# Editing a nanobody against a Thiothrix response regulator

The target is a response regulator from Thiothrix, possibly just one domain of it: MAKILVVDDDKLTRMMLNDALSEAGHQVIEADDGKKVATLLKQHFPHILITDIIMPDQEGIETILQMKREHPALPIIAISGHYNYLKMAETFGASAIMLKPIDEAQLLKNIDELLASL

The starting nanobody, numbered sequentially along the chain: EVQLVESGGGLVRAGGSLRLSCAASLRFSPDSEEAFGWFRQDPGKEREFVAAINWSDGRTSYPDSVKGRFTISKDNARNAVYLQMNNLKPEDTAVYYCAVWSFHYRTNKLYEYWGQGTQVTVSS

Folding the sequences together gives this model.
Amino acid sequence: MAKILVVDDDKLTRMMLNDALSEAGHQVIEADDGKKVATLLKQHFPHILITDIIMPDQEGIETILQMKREHPALPIIAISGHYNYLKMAETFGASAIMLKPIDEAQLLKNIDELLASL
Amino acid sequence: EVQLVESGGGLVRAGGSLRLSCAASLRFSPDSEEAFGWFRQDPGKEREFVAAINWSDGRTSYPDSVKGRFTISKDNARNAVYLQMNNLKPEDTAVYYCAVWSFHYRTNKLYEYWGQGTQVTVSS
């Protein structure tokens, strides 16, 4: 069981992720905007951040870099429909990357592996 | 502003090797975080990611299509990155672009800079 912060501006994606993660026994904290992440980290102390990477605004990359600097031990899973953005996120320090549409089994496996290495 | 200069492109037979270089005009400050990347593009197509390296910690990233054949490296003293391309295939033929992403912590802004490109042609 872990606390997982999920950041995605698409409500349907957030609901799908929430359902899958909650069914696996995790507590989910949602945000629709990367600007809320720092506050939610201080309030809830999540174990993992899952964040969408949306171009062209590049907000997800900015969130990854800020979190790696301020919370270097926090694992980050980057998700996107765009492979090239995921590779950039990985290069800047995302702990795992996942291409949409999200495979729920692979998501849970990535989470288990990240939690085991804490 | 950062200017990027690519070099090392050319014509090579399939199975051969090339080494691309990209030199940046300015050194990056401790107030920013950078990643260099190589992209390639055929006419009329979107640019395809080829390799990236995190400037500070050396973390690299590659797509499966080039993993094991291409290696990105950096030279801090020359403010440059290199792409070693081995076992080249005709499908690697493209214009190769150097890029840098620079995040400035003071302004919380991400800047993207591109070179002019260098042609790589792999003949069968």

The structures and binding effects described here, however reasonable they look, are computed and not measured.

## R59M

Arg59, in the nanobody's CDR2, lies against the target's Thr91 and Gly93, where a helix gives way to a loop. With methionine here, the variant is predicted to bind worse, so the starting design remains the incumbent. Met59 leans on the target's Glu90 instead, and binder Glu33 trades its contact with Phe92 for a salt bridge to Lys68. Arginine's reach and positive charge probably suit the exposed carbonyls at this helix end.

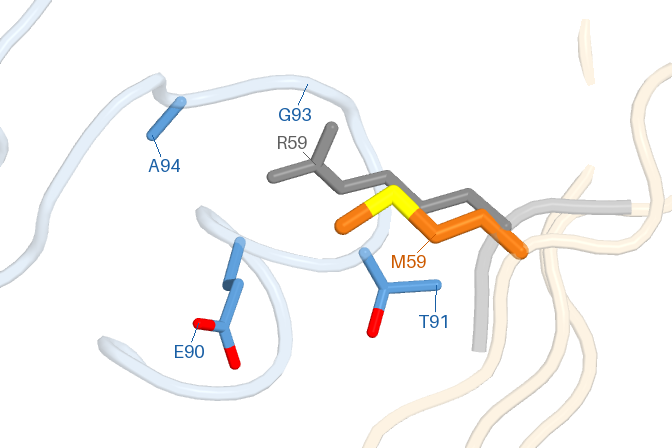
R59M near the target's Glu90, Thr91 and Gly93, with the old side chain gray, the new one orange and target residues blue. These views use one predicted model apiece and draw its polar contacts as dashes; some don't hold up in repeat predictions, and the text doesn't count them.

## W101F

Trp101 in CDR3 rests on the target's Met88 and Phe92. Phenylalanine is expected to enhance affinity, and this variant becomes the incumbent. Phe101 keeps both partners, while Ala52 now reaches the target's Met88, Ser61 hydrogen-bonds to its Thr91, and Leu110 meets its Phe92. The smaller ring seems to let its neighbours settle closer around this hydrophobic patch.

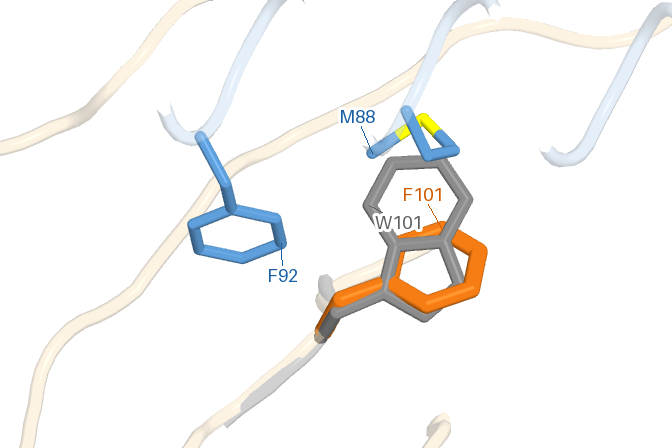
W101F beside the target's Met88 and Phe92.

## E33R/R59E/F103T

Glu33 in CDR1 touches the target's Phe92, Arg59 its Thr91, and Phe103 in CDR3 its Glu62, Leu65 and Gln66. The variant is predicted to bind far worse and has no reliable placement on the target. Two charge reversals and the loss of a ring arrive together, so the blame cannot be divided.

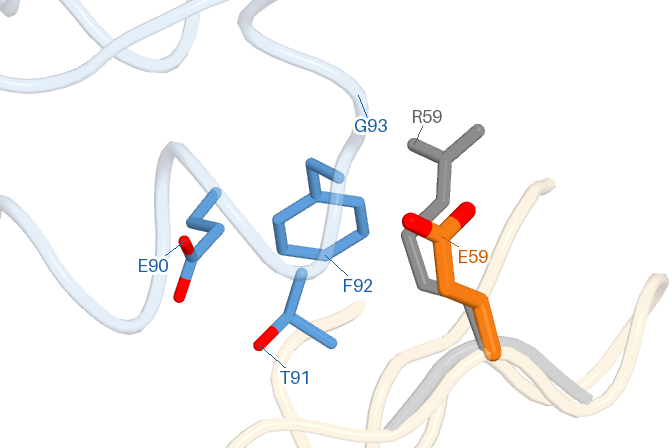
R59E, overlaid on the earlier design's pose, near the target's Glu90, Thr91, Phe92 and Gly93.

## N54M/F103V/K109R

Asn54 in CDR2 hydrogen-bonds to the backbone of the target's Thr91, Phe103 spans Glu62, Leu65 and Gln66, and Lys109 grazes Glu62. Together these edits are expected to reduce affinity sharply. Met54 touches the target's Phe92 but cannot make asparagine's bond, Val103 reaches only Leu65, and Arg109 stays peripheral. Ser61 also loses its bond to Thr91, although Arg59 gains one to that residue's backbone. The lost polar contacts and reduced coverage are both plausible causes.

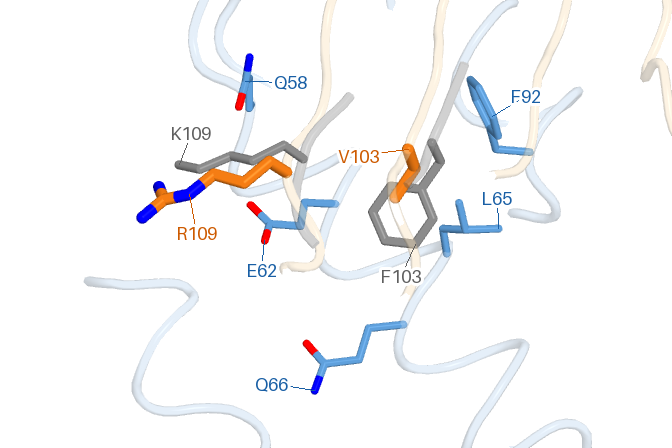
F103V and K109R with the target's Gln58, Glu62, Leu65, Gln66 and Phe92.

## E33D/N54K/F101L/Y105H

Glu33 and Phe101 share the target's Phe92, with Phe101 also on Met88. Asn54 bonds to the backbone of its Thr91, and Tyr105 in CDR3 lies along its Arg69. Predicted binding is much worse, and the complex's geometry becomes uncertain. Disturbing contacts in every CDR at once may be too much.

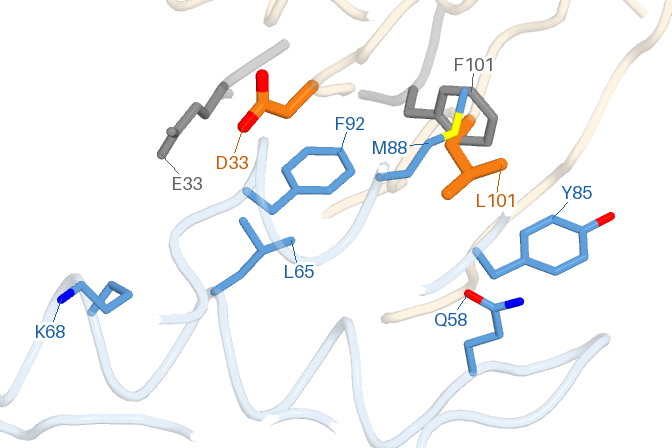
F101L and E33D amid the target's Leu65, Lys68, Tyr85, Met88 and Phe92.

## E34D/Y105H/L110F

Glu34 only brushes the target's Phe92, and Tyr105 rests on its Arg69. Leu110 in CDR3 nestles among the target's Ile61, Glu62 and Phe92, with a backbone hydrogen bond to Glu62. This variant is predicted to bind far worse, with no convincing docked arrangement. Phenylalanine may crowd the leucine's niche, or histidine may partner arginine poorly, but neither edit is isolated.

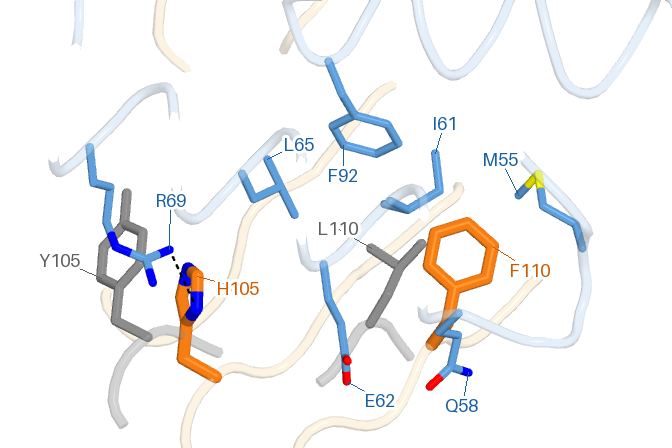
L110F and Y105H with the target's Ile61, Glu62, Arg69 and Phe92.

## N54Y/F103D/N108L

Asn54 holds the backbone of the target's Thr91, Phe103 covers Glu62, Leu65 and Gln66, and Asn108 in CDR3 also touches Gln66. The combination is expected to reduce affinity greatly, and its position on the target is unresolved. Asp103 is a natural suspect, since it would replace a ring with a negative charge beside the target's Glu62 and Leu65, though Tyr54 also gives up the amide.

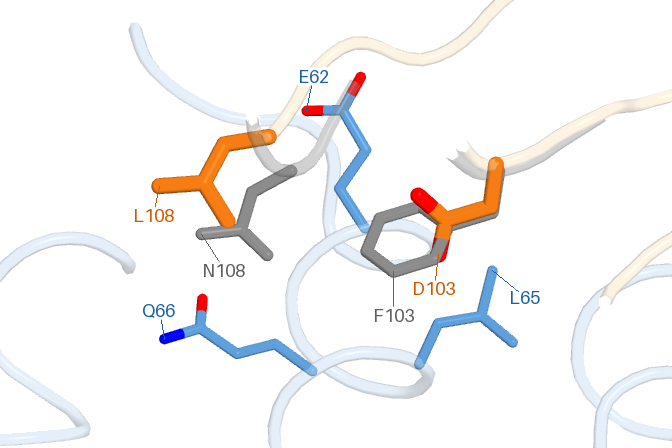
F103D and N108L, overlaid on the earlier design's pose, by the target's Glu62, Leu65 and Gln66.

## P30S/E34V/N108P

In CDR1, Pro30 has no lasting target contact and Glu34 skims the target's Phe92, while Asn108 leans on Gln66. The variant is predicted to bind better and takes over as the incumbent. Ser30 and Val34 remain marginal, Pro108 only grazes Gln66, and Tyr105 gains a hydrogen bond to the backbone of the target's Leu65. The benefit may come indirectly, through loop shape, and cannot be assigned to one edit.

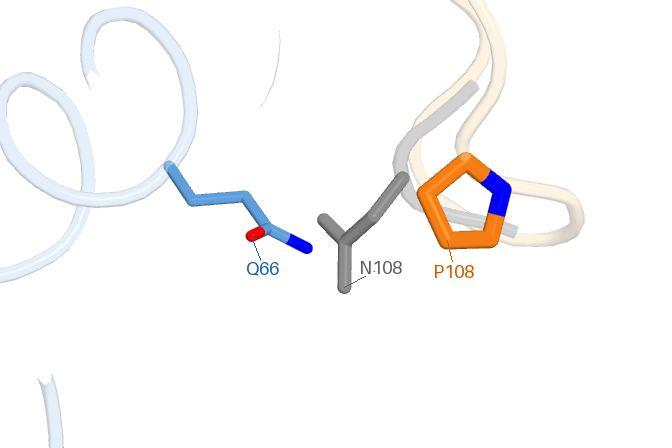
N108P next to the target's Gln66.

## S61A

Ser61 in CDR2 hydrogen-bonds to the target's Glu90 and Thr91. Alanine is expected to reduce affinity severely, leaving no dependable binding orientation. Only a hydroxyl has been removed, which suggests that its bonds help fix CDR2 against the helix.

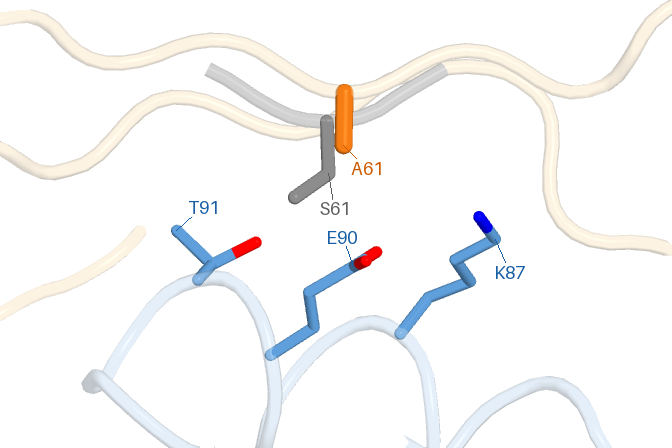
S61A facing the target's Lys87, Glu90 and Thr91.

## P108G

Pro108 makes glancing contact with the target's Gln66. With glycine, predicted affinity is about the same, and the incumbent stays. Gly108 brushes the target's Glu62, Glu33 regains contact with its Phe92, and Tyr105 loses the bond to its Leu65. Apparently neither proline's rigidity nor that bond is essential.

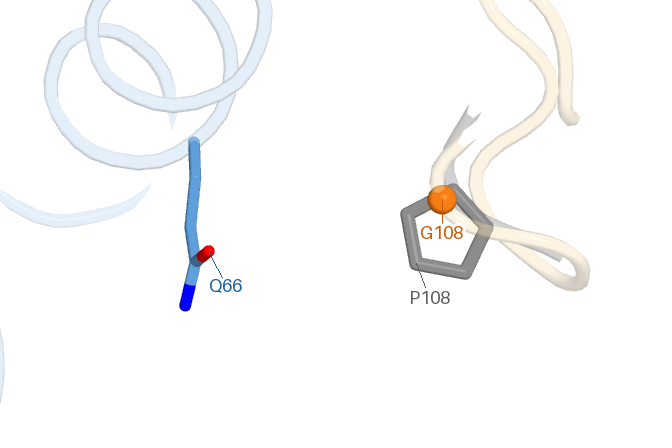
P108G near the target's Gln66.

## A52Q

Ala52 in CDR2 sits against the target's Met88 and Thr91. The glutamine variant is predicted to bind far worse and cannot be placed with confidence. A space that suits a methyl group probably has no room for a long polar side chain.

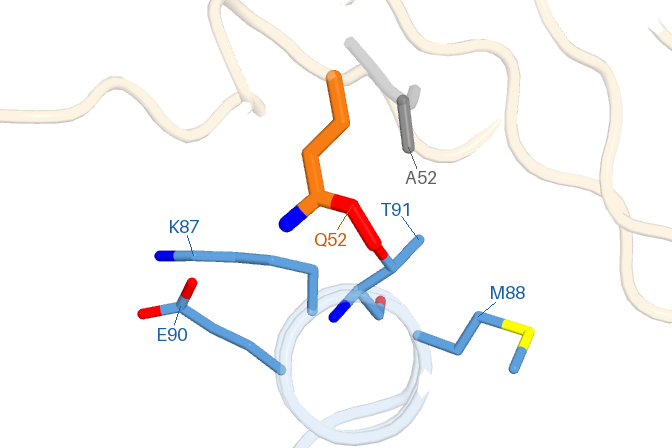
A52Q with the target's Lys87, Met88, Glu90 and Thr91.

## D57S/H104N/Y105F/P108G

Asp57 in CDR2 and His104 in CDR3 have no persistent target partners. Tyr105 lies on the target's Arg69 and bonds to the backbone of Leu65, and Pro108 grazes Gln66. Affinity is expected to be essentially unchanged, so the incumbent is retained. Phe105 loses the bond but keeps the target's Arg69 and adds Gln66, while Ser57 and Asn104 stay clear. The ring at 105 seems to matter more than its hydroxyl.

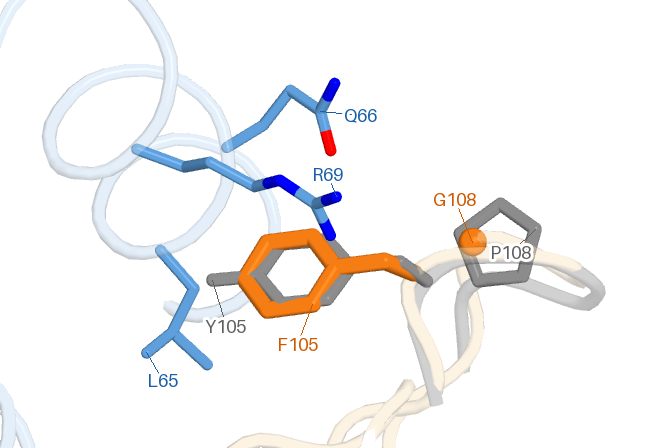
Y105F and P108G beside the target's Leu65, Gln66 and Arg69.

## I53L/R59G/F101L

Ile53 in CDR2 is just within reach of the target's Thr91. Arg59 rests on that residue and bonds to the backbone of Glu90, and Phe101 covers Met88 and Phe92. Here the nanobody is predicted to bind much worse. Gly59 loses steady contact, Leu101 keeps its partners and adds the target's Tyr85, and the whole binder shifts. Framework residues Arg47 and Phe49 lose their backbone bonds to the target's Asn84, and Ala52 leaves Met88. New CDR3 contacts apparently cannot make up for these losses.

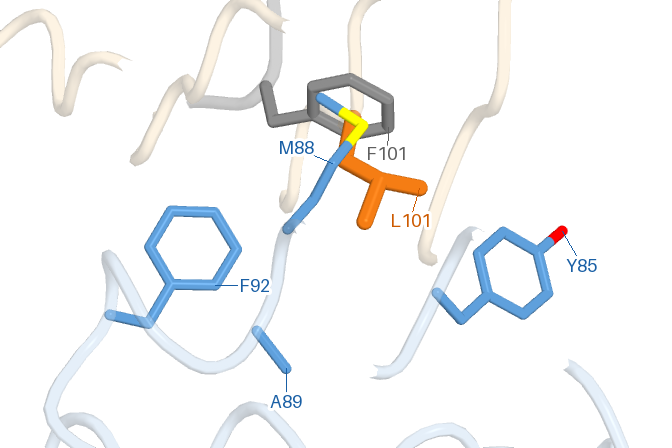
F101L among the target's Tyr85, Met88, Ala89 and Phe92.

## L110V

Leu110 contacts the target's Ile61 and Glu62, making a backbone hydrogen bond to the latter. Valine is expected to reduce affinity substantially. Val110 keeps that bond and Ile61 but no longer lies against Glu62, and the bonds from Ser61 to the target's Thr91 and from Tyr105 to its Leu65 disappear. The shorter side chain probably underfills the site and unsettles the wider interface.

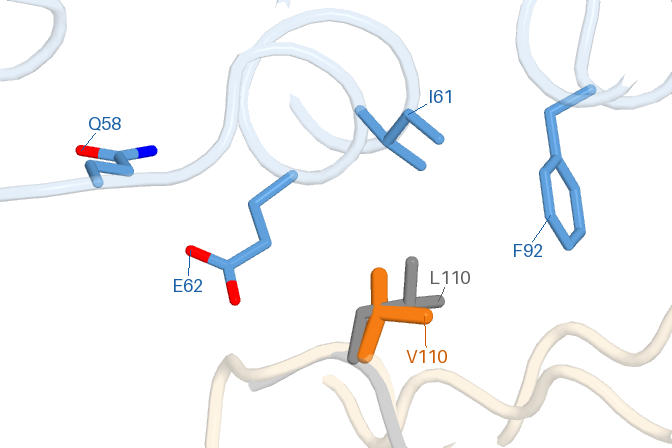
L110V with the target's Gln58, Ile61, Glu62 and Phe92.

## W55M/S102Y/H104S/P108G

Trp55 in CDR2, and Ser102 and His104 in CDR3, make no sustained target contact, while Pro108 skims the target's Gln66. This variant is predicted to bind better and becomes the incumbent. Met55, Tyr102 and Ser104 stay off the target, and Gly108 brushes its Glu62 and Gln66. Glu33 regains the target's Phe92, and Arg59 loses its bond to Glu90. These contacts do not explain the gain. P108G alone made little difference, so the other edits presumably contribute.

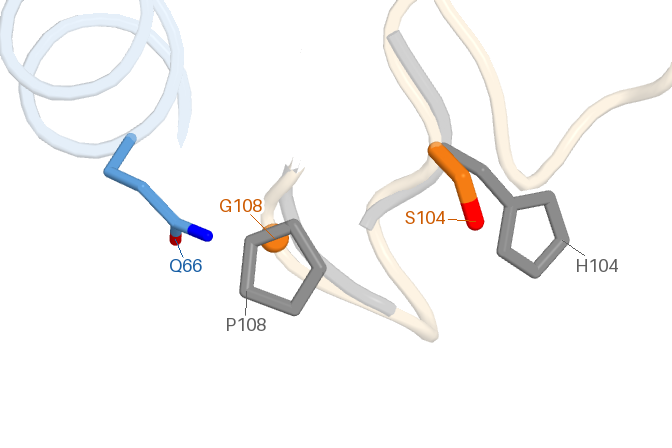
P108G and H104S near the target's Gln66.

## E33L

Glu33 lies against the target's Leu65 and Phe92. Leucine is expected to reduce affinity markedly, despite those hydrophobic neighbours. Leu33 keeps only Phe92. Phe49 stops resting on the target's Asn84 and Phe103 leaves its Gln66, though Arg59 recovers its bond to Glu90. Glutamate's length may matter, as may its charge near the target's Lys68, but the contacts do not settle this.

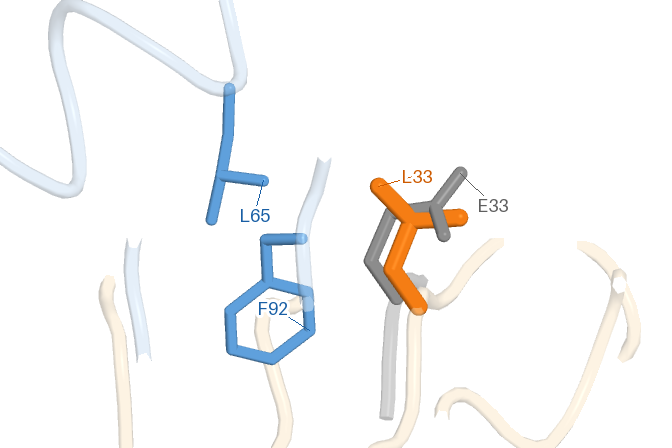
E33L beside the target's Leu65 and Phe92.

## R59Y/S61Y/F103Y

Arg59 touches the target's Thr91 and Gly93, Ser61 bonds to Glu90 and Thr91, and Phe103 spans Glu62, Leu65 and Gln66. With tyrosine at all three, the variant is predicted to bind far worse, and no trustworthy complex emerges. A bulky ring at the sensitive position 61 is a likely cause, though the other edits may share the blame.

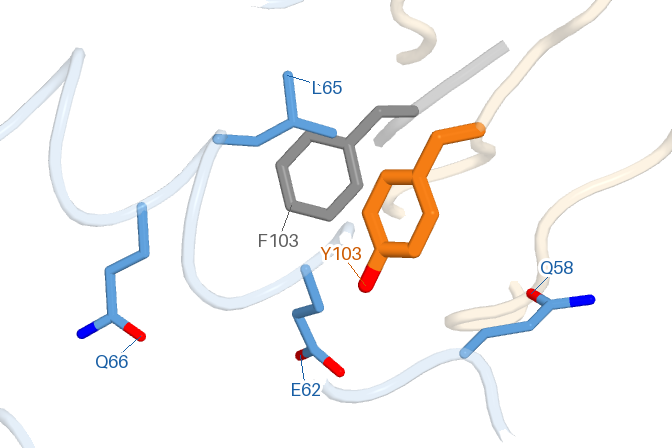
F103Y with the target's Gln58, Glu62, Leu65 and Gln66.

## The resulting design

The best design overall carries P30S/E34V/W55M/W101F/S102Y/H104S/N108G. It is predicted to bind far better than the start, with a confidently modelled interface.

Its sequence: EVQLVESGGGLVRAGGSLRLSCAASLRFSSDSEVAFGWFRQDPGKEREFVAAINMSDGRTSYPDSVKGRFTISKDNARNAVYLQMNNLKPEDTAVYYCAVFYFSYRTGKLYEYWGQGTQVTVSS

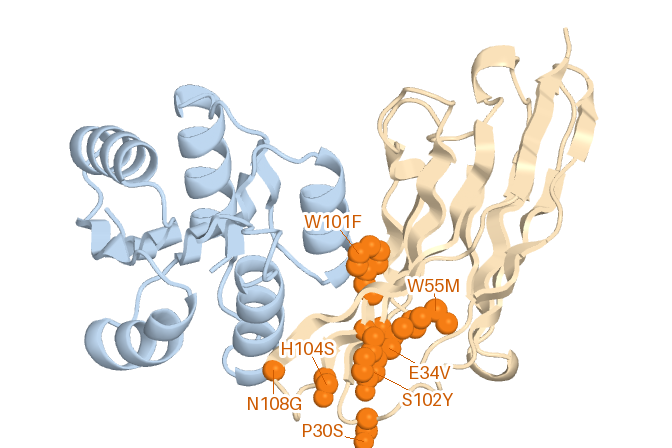
The whole final complex, with the target pale blue, the binder pale orange and side chains that differ from the start as orange spheres.

## What this target wants from a binder

The predictions favor a close fit over the target's hydrophobic Ile61, Leu65, Met88 and Phe92. On the binder, that means phenylalanine over tryptophan at 101, leucine at 110, a small alanine at 52 and glutamate retained at 33. Phe103 and an aromatic ring at 105, either tyrosine or phenylalanine, extend the cover toward the target's Gln66 and Arg69, although those positions were only edited alongside others.

Around the target's Glu90 and Thr91, the predictions favor polar partners: the Ser61 hydroxyl, Arg59 and, less certainly, the Asn54 amide. The unedited framework adds backbone bonds, from Arg47 and Phe49 to the target's Asn84 and from Tyr62 to its Lys87.

The changes to avoid are enlarging Ala52, shortening Leu110, removing the Ser61 hydroxyl, and making Glu33 or Arg59 hydrophobic. There is more freedom at the binder's peripheral positions, including 30, 34, 55, 102, 104 and 108, where grouped edits improve predicted binding with little direct contact.